# A nanobody on the surface of diphthamide biosynthesis protein 3

## The target surface under the binder

The target is diphthamide biosynthesis protein 3 from Metakinetoplastina, possibly one domain of it. The binder is a nanobody, which reaches the target through three loops, CDR1, CDR2 and CDR3. Every structure and every effect on binding described here is computed, read from how a structure prediction model scores the interface; none is measured.

Target sequence: MYEYEEVELDELTYDAENQRLQYPCPCGDLFEMLLDDLLNGKDIAQCPTCSLTVKVLYTSDARLAFLAKHNIAGTPIEAATEVIAA

Starting nanobody: QVQLVESGGGSVQAGGSLRLSCAASGSISDLLLKAWFRQAPGKGREGVAVIFLQPTYADAVKGRFTISQDNAKNTLYLQMNSLKPEDTAMYYCAASDSYSLRYKITSEKNYKYWGQGTQVTVSS

Backbone model:
């Protein structure tokens, strides 16, 4: 895996349907990082097609701002009856 | 490392009010999850209110309890109104800088930092 670039979190777009963050790859595909990875402090987005990665830079405040900007809320206490299974 | 210390517990008659405070040793605004849990005698510990961007509440306390934070004071609050004997429990402040979507937001597994608890007793 080769680091192509370091990017600020707010340069990534959010794909709400698949709950992932995306950034353009020079190979024509997208670097991807799961929302769950962001929520757990991860900072690497990978391209599924090539060996390139980007390092995603953020502070705690920037992460919260990103989550707010994209209207990302946790599972409501009542609505959290189903667990995502493998 | 964040230390959490609860205060404001005590005994109150049914229908009364209490406000719990949770002082944090670090910046509370940097924490992703902030919550109040409670444990009644002989029962498991349950989440009652959580802040993740916005507050959410367990059904048993909706409309009676309000979770809030004061970033300038690094303090989390639980305003408890219309208290019932069923609310008698040890109340714990909890927080985390991460949130695993594998677990419910009220799962203890999501919370890294815990206070020692403050007792709330509601008499008939």
């Amino acid at each position: 895996m080769y680091e192509y670039e370091e990017v600020e979190l707010d340069e990534l777009t959010y794909d709400a349907e698949n709950q992932r963050l995306q950034y353009p790859c020079p190979c024509g595909d997208l670097f991807e990082m799961l929302l769950d990875d962001l929520l757990n402090g991860k900072d690497i987005a990978q391209c599924p097609t090539c060996s390139l990665t980007v390092k995603v830079l953020y502070t705690s405040d920037a992460r919260l701002a990103f989550l707010a900007k994209h209207n990302i809320a946790g599972t409501p206490i009542e609505a959290a009856t189903e667990v995502i299974a493998a | 490392q964040v230390q959490l210390v609860e205060s404001g517990g005590g005994s109150v008659q049914a229908g009364g009010s209490l406000r719990l405070s949770c002082a944090a040793s670090g910046s509370i605004s940097d924490l992703l999850l902030k919550a109040w849990f409670r444990q009644a005698p002989g029962k498991g510990r349950e989440g009652v209110a959580v802040i993740f961007l916005q507050p959410t509440y367990a059904d048993a306390v909706k409309g009676r309890f309000t979770i809030s934070q004061d970033n300038a004071k690094n303090t989390l609050y639980l305003q408890m109104n219309s208290l019932k004997p069923e609310d008698t429990a040890m109340y714990y402040c909890a927080a985390s800088d991460s949130y695993s979507l594998r677990y419910k937001i009220t799962s203890e597994k999501n919370y890294k930092y815990w206070g020692q608890g403050t007792q709330v007793t509601v008499s008939s």

Residues are numbered sequentially along each chain. The covered surface has three parts. One helix offers target L35, D36, L39 and N40. A second offers S60, D61, R63, L64, L67 and A68. Beside them runs a loop from I72 to A80, and Q19 on a strand lies at the edge. The surface is thus largely greasy, with charged and polar residues around it.

In the starting model, binder F52 in CDR2 sits against L39, L67, A73 and G74 of the target, while L32 in CDR1 also touches L39. Y99 and L101 in CDR3 cover the first helix, and V50, T56 and T106 reach I77 in the loop. The starting nanobody is the first incumbent, the design each mutant must beat.

## CDR3 over the first helix

What happens when the greasy L101 in CDR3 becomes a long, positively charged arginine, L101R?

Prediction: the mutation is beneficial, and this mutant becomes the incumbent. L101 lies against target L35, D36 and L39, with a backbone H-bond to D36. R101 still covers L35 and L39, but adds a salt bridge with D36 and an H-bond to Q19. A likely reason is that arginine's positive charge suits the acidic D36.

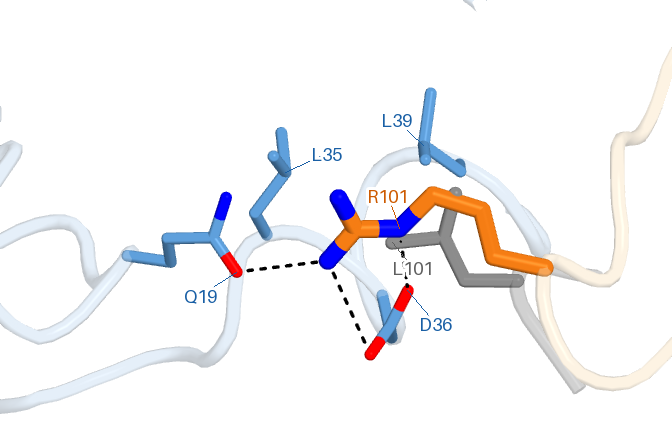
Close-up of L101R, with the old side chain in gray, the new one in orange and target residues Q19, L35, D36 and L39 in blue. In every panel, a dashed line is a polar contact in that particular model; the text goes by what most predictions agree on, which may be fewer bonds.

Can the smaller ring of histidine stand in for the tyrosine at CDR3 position 99, as in Y99H?

Prediction: this mutant scores far below the incumbent, which stays in place. Y99 lies against target L39 and G74 and shares a backbone-to-backbone H-bond with L39. H99 keeps that H-bond but loses the side-chain packing, and V50 and L53 of the binder lose their contacts with I77 and I72. Histidine is smaller and more polar, which probably suits this greasy patch less well.

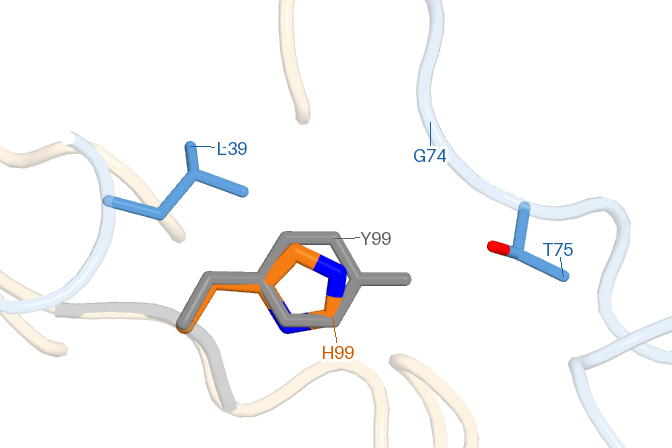
Close-up of Y99H with target residues L39, G74 and T75.

## CDR2 between the helices and the loop

Does F52 in CDR2 need its aromatic ring, or will the branched chain of leucine do, as in F52L?

Prediction: the modelled interface deteriorates badly, so the incumbent is unchanged. F52 lies across target L39, I72, A73 and G74. L52 touches L67 instead, and the whole pose shifts. Some contacts appear, such as L32 with L64, but others go, including L53 with I72. Leucine is still greasy, so the missing size and aromatic ring may be what matters.

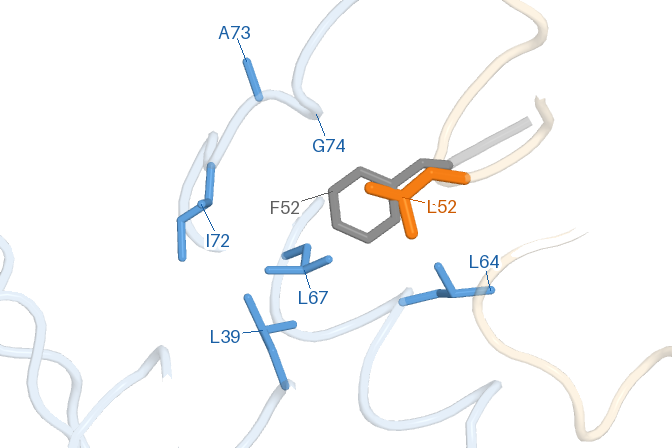
Close-up of F52L with target residues L39, L64, L67, I72, A73 and G74.

What if CDR2 gives up a negative charge while CDR3 swaps its arginine for an aromatic ring, in the double mutant D59N/R101F?

Prediction: together the two mutations are strongly deleterious, and the incumbent stays. D59 only grazes target E78, a residue of like charge, and N59 has no lasting contact. R101 loses its H-bond to Q19 and its salt bridge with D36; F101 keeps L35 and L39 and gains a backbone H-bond to D36. The lost charge pairing is a plausible cause, but the pair doesn't show how much each mutation contributes.

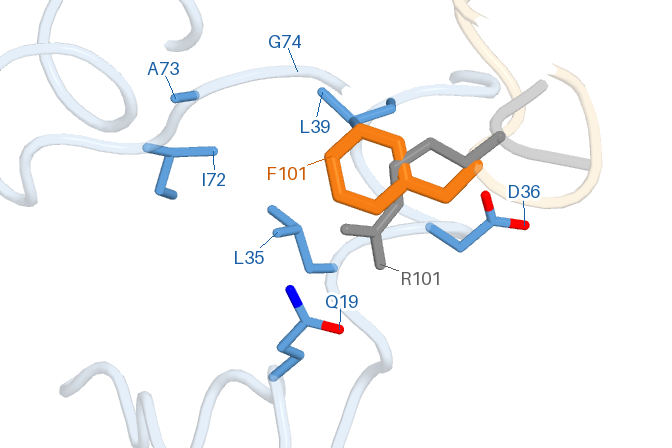
Close-up of R101F with target residues Q19, L35, D36, L39, I72, A73 and G74.

How does the edge of CDR2 take a larger, polar side chain in A58N?

Prediction: the mutation is neutral, and the incumbent is kept. A58 makes only slight contact with target I77 and E78, and N58 makes only slight contact with I77. Elsewhere, L53 loses its contact with A68. Position 58 probably carries too little of the interface for this change to matter much.

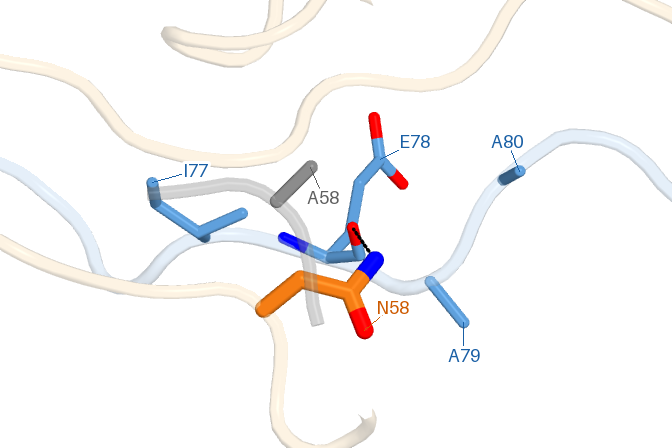
Close-up of A58N with target residues I77, E78, A79 and A80.

## The ends of CDR3, and CDR1

What follows from trimming two small polar residues near opposite ends of CDR3, in S98A/T106G?

Prediction: the pair is expected to improve binding, and this mutant is the new incumbent. S98 rests on target N40, and T106 on I77; A98 and G106 make only slight contact there, and L53 also loses I72. On contacts alone this looks like a loss, so they don't explain the gain. Nor can it be assigned to either mutation.

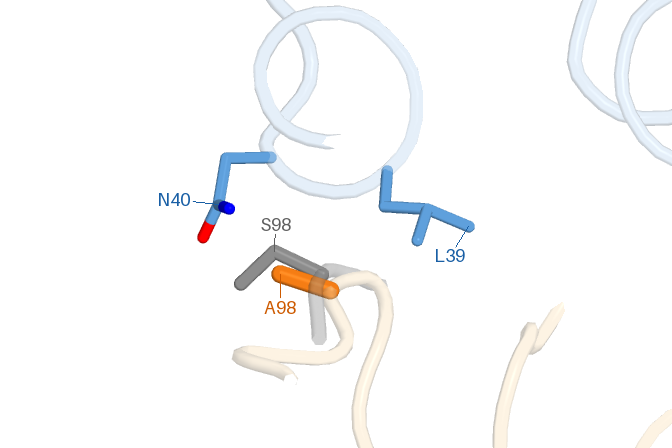
Close-up of S98A with target residues L39 and N40.

In CDR1, what does shortening a greasy side chain by one carbon do, as in L32V?

Prediction: binding is strongly impaired, and the incumbent holds. L32 lies against target L39 and R63, whereas V32 meets N40 in a shifted pose. D30 loses its contact with S60, and F52 loses L67, though L53 gains R63 and Y99 gains a backbone H-bond to N40. Valine is greasy too, so its shorter reach may be the problem.

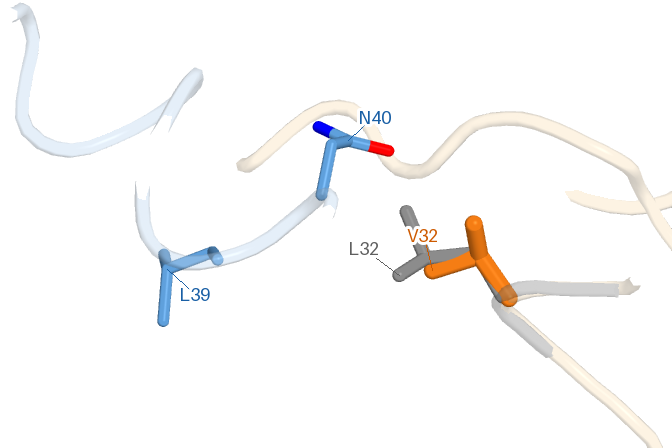
Close-up of L32V, the old binder laid onto the new pose, with target residues L39 and N40.

Would more aromatic bulk in CDR3 help, with Y99W/I105Y?

Prediction: this mutant falls far short of the incumbent, which is retained. Y99 lies on target L39 and G74, and its side chain H-bonds to the backbone of T75; I105 touches I77 and makes a backbone H-bond to T75. For the mutant, the model settles on no placement it can trust, so its new contacts can't be read. The added bulk may fit poorly, but the two mutations aren't separated.

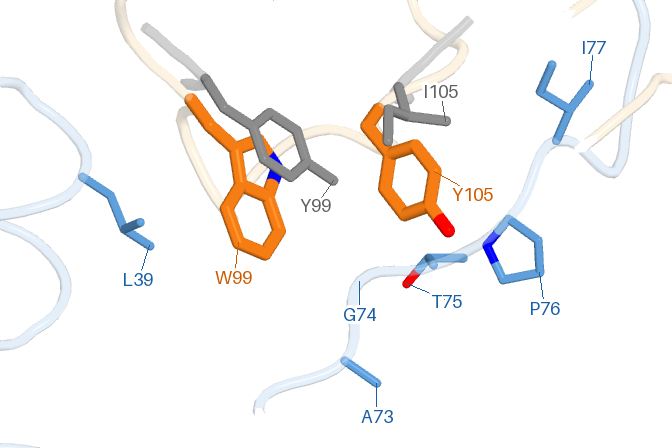
Close-up of Y99W and I105Y with target residues L39, A73, G74, T75, P76 and I77.

What if CDR1 turns polar while the end of CDR3 gains a long, greasy side chain, in L32Q/G106M?

Prediction: the double mutant is heavily deleterious, leaving the incumbent as it was. L32 covers target L39 and R63, and G106 lightly touches I77. Here too the mutant has no reliable modelled pose. Polar glutamine is a likely poor match for L39, yet M106 could share the blame.

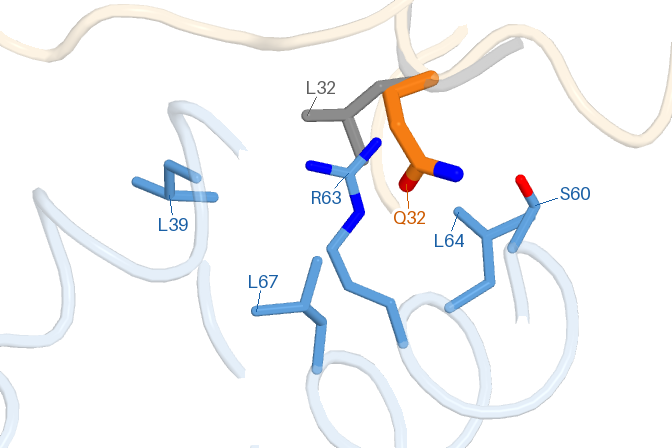
Close-up of L32Q, the variant laid onto the earlier design's pose, with target residues L39, S60, R63, L64 and L67.

How much rests on the tyrosine ring at position 99, if Y99S leaves only a small hydroxyl-bearing side chain?

Prediction: the mutation diminishes binding severely, and the incumbent remains. Y99 provides packing on target L39 and G74 and a side-chain H-bond to the backbone of T75. With S99, the model offers no dependable pose to compare. Serine is probably too small to replace the ring.

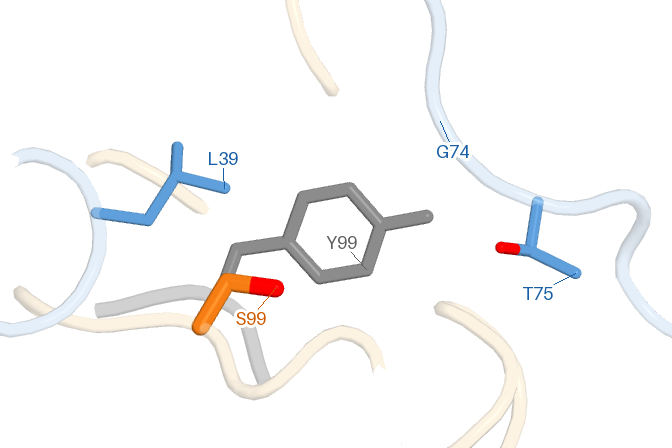
Close-up of Y99S with target residues L39, G74 and T75.

## The charged rim and the middle of CDR3

Do two acidic residues, one in CDR1 and one in CDR3, tolerate an extra carbon each, in D30E/D97E?

Prediction: the pair is neutral, so the incumbent stands. E30 still rests on target S60 near D61, whose charge is also negative, and E97 keeps the backbone H-bond to R63. Y99 gains an H-bond to T75, and I105 a contact with it, without a clear benefit. The charge is unchanged at both positions, which fits so small an effect.

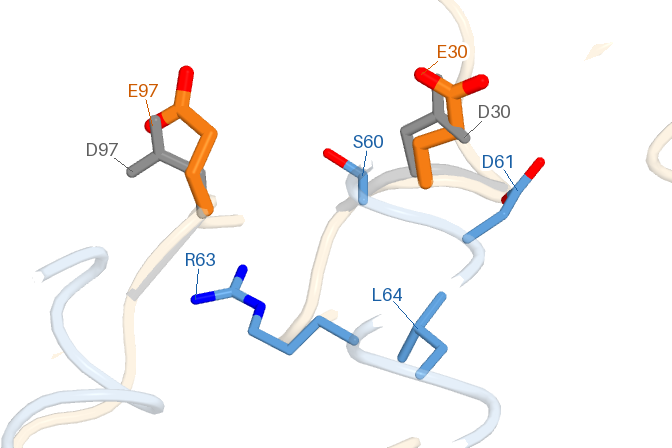
Close-up of D30E and D97E with target residues S60, D61, R63 and L64.

Returning to CDR2, can a still smaller greasy residue fill position 52, as in F52V?

Prediction: this mutant scores far below the incumbent, which is kept. F52 covers target L39, L67, I72, A73 and G74. V52 comes with no pose the model is sure of, so its contacts are unknown. Valine probably can't span the surface that phenylalanine covers.

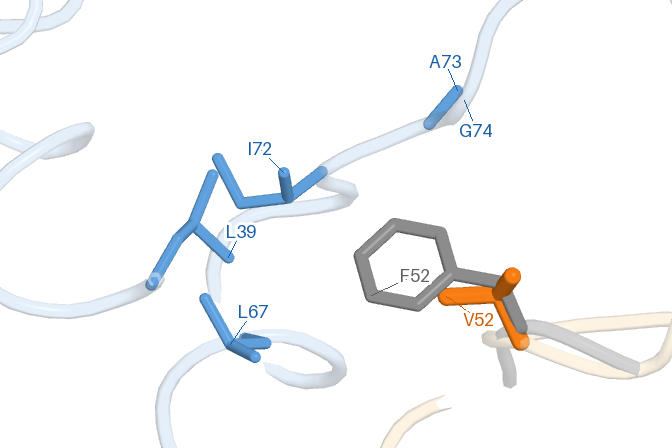
Close-up of F52V, the variant laid onto the earlier design's pose, with target residues L39, L67, I72, A73 and G74.

What does a ring do at position 100, next to the key-like tyrosine of CDR3, in S100H?

Prediction: no real change, and no new incumbent. S100 and H100 alike make only slight contact with target N40. The side chain here seems to take little part in the interface.

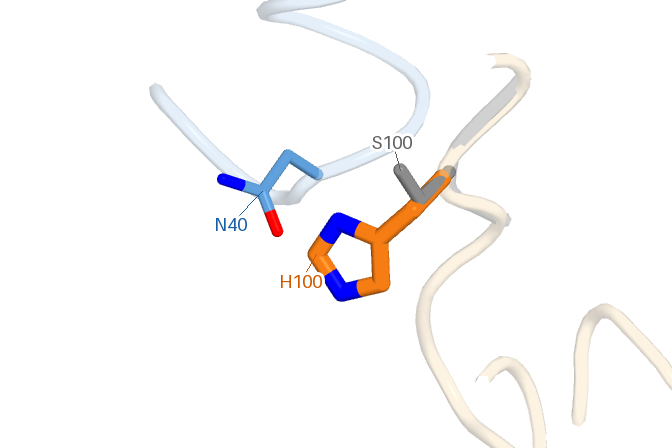
Close-up of S100H with target residue N40.

And if the long, positively charged K104 in CDR3 is cut back to a methyl group, K104A?

Prediction: the modelled interface improves, and this mutant becomes the incumbent. K104 only skims target T75, I77, E78 and A79, with no salt bridge to E78; A104 touches the same residues just as lightly, plus P76. Around it, Y99 gains a backbone H-bond to N40 and a side-chain H-bond to T75, and Y103 a backbone H-bond to T75. A smaller side chain may let CDR3 settle better against the loop.

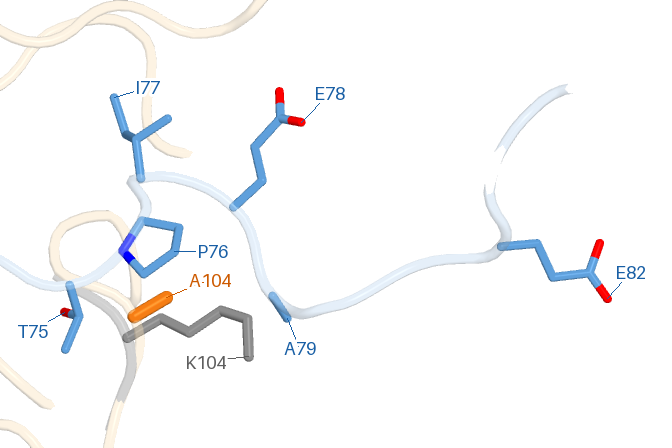
Close-up of K104A with target residues T75, P76, I77, E78, A79 and E82.

## CDR3 again, on the helix and the loop

Does Y99S fare any differently in this new incumbent?

Prediction: it is again strongly deleterious, and the incumbent is unchanged. This time the contacts can be read. S99 keeps the backbone-to-backbone H-bond with target L39, but loses the packing on L39 and G74 and the H-bonds to N40 and T75. I105 gains G74, while F52 loses I72. The backbone link alone appears insufficient without the ring.

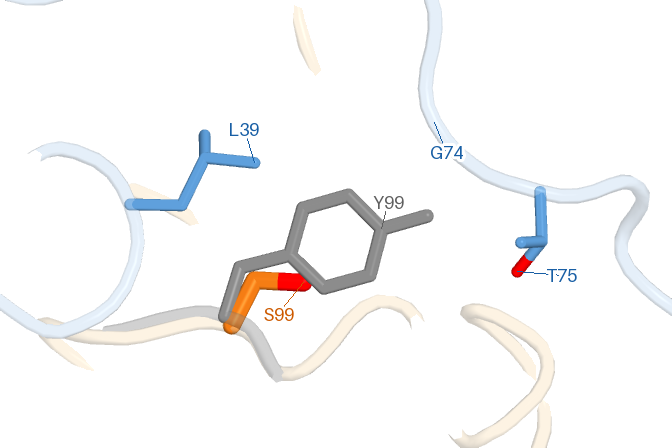
Close-up of Y99S in the later incumbent, with target residues L39, G74 and T75.

What if position 101 returns to leucine while position 106 takes on a negative charge, in R101L/G106D?

Prediction: the pair impairs binding by a wide margin, and the incumbent stays. R101 gives up its salt bridge with target D36, its H-bond to Q19 and its contact with T75; L101 keeps L35 and L39 and adds a backbone H-bond to D36. G106 loses its backbone-to-backbone H-bond with I77, though D106 touches that residue. Y99 and Y103 also lose H-bonds to T75. Losing arginine's charge probably hurts, as L101R alone is predicted to help, but D106 may contribute too.

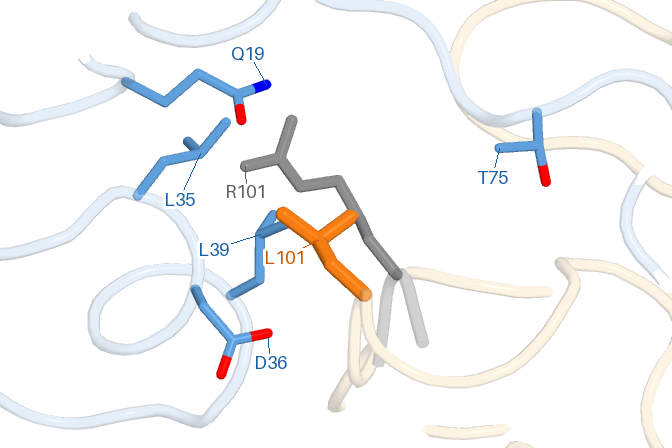
Close-up of R101L with target residues Q19, L35, D36, L39 and T75.

The last incumbent is therefore the best design overall. It carries L101R, S98A, T106G and K104A, and is predicted to bind far better than the starting nanobody.

Final nanobody: QVQLVESGGGSVQAGGSLRLSCAASGSISDLLLKAWFRQAPGKGREGVAVIFLQPTYADAVKGRFTISQDNAKNTLYLQMNSLKPEDTAMYYCAASDAYSRRYAIGSEKNYKYWGQGTQVTVSS

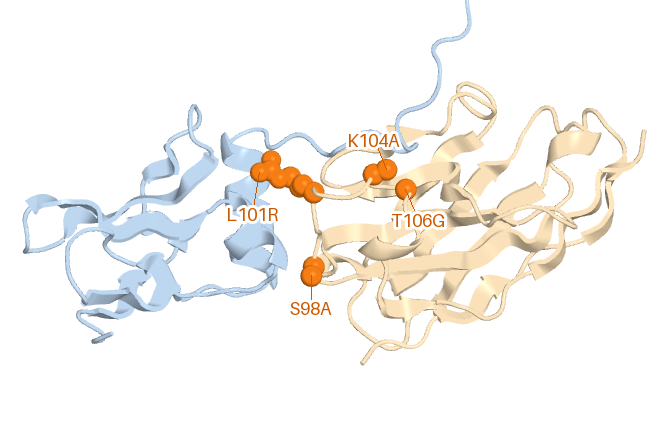
The whole final complex, with the target in pale blue, the binder in pale orange and the side chains that differ from the start as orange spheres.

## What this target wants from a binder

The predictions favor a greasy core with one well-placed positive charge. At position 99 they favor tyrosine, whose ring covers target L39 and G74 and whose side chain can H-bond at T75; histidine and serine each fail alone, and tryptophan fails alongside I105Y. Position 52 wants phenylalanine across L39 and the I72 to G74 stretch, since leucine and valine both score far lower. Position 32 wants leucine against L39: valine is too little, and glutamine does badly in a pair.

Position 101 favors arginine, facing D36 and Q19. Its gain over leucine is isolated once; the losses with phenylalanine and with leucine again come in pairs.

Near the loop, small side chains do well. Alanine beats lysine at 104, and A98 with G106 helps as a pair. Methionine and aspartate at 106 appear only in failing pairs, so they are suspects, not proven faults. Positions 58 and 100 tolerate the changes tried, as do 30 and 97 when aspartate becomes glutamate at both.

What to avoid, then, is shrinking the greasy side chains at 32, 52 and 99, or giving up the positive charge at 101 without good reason.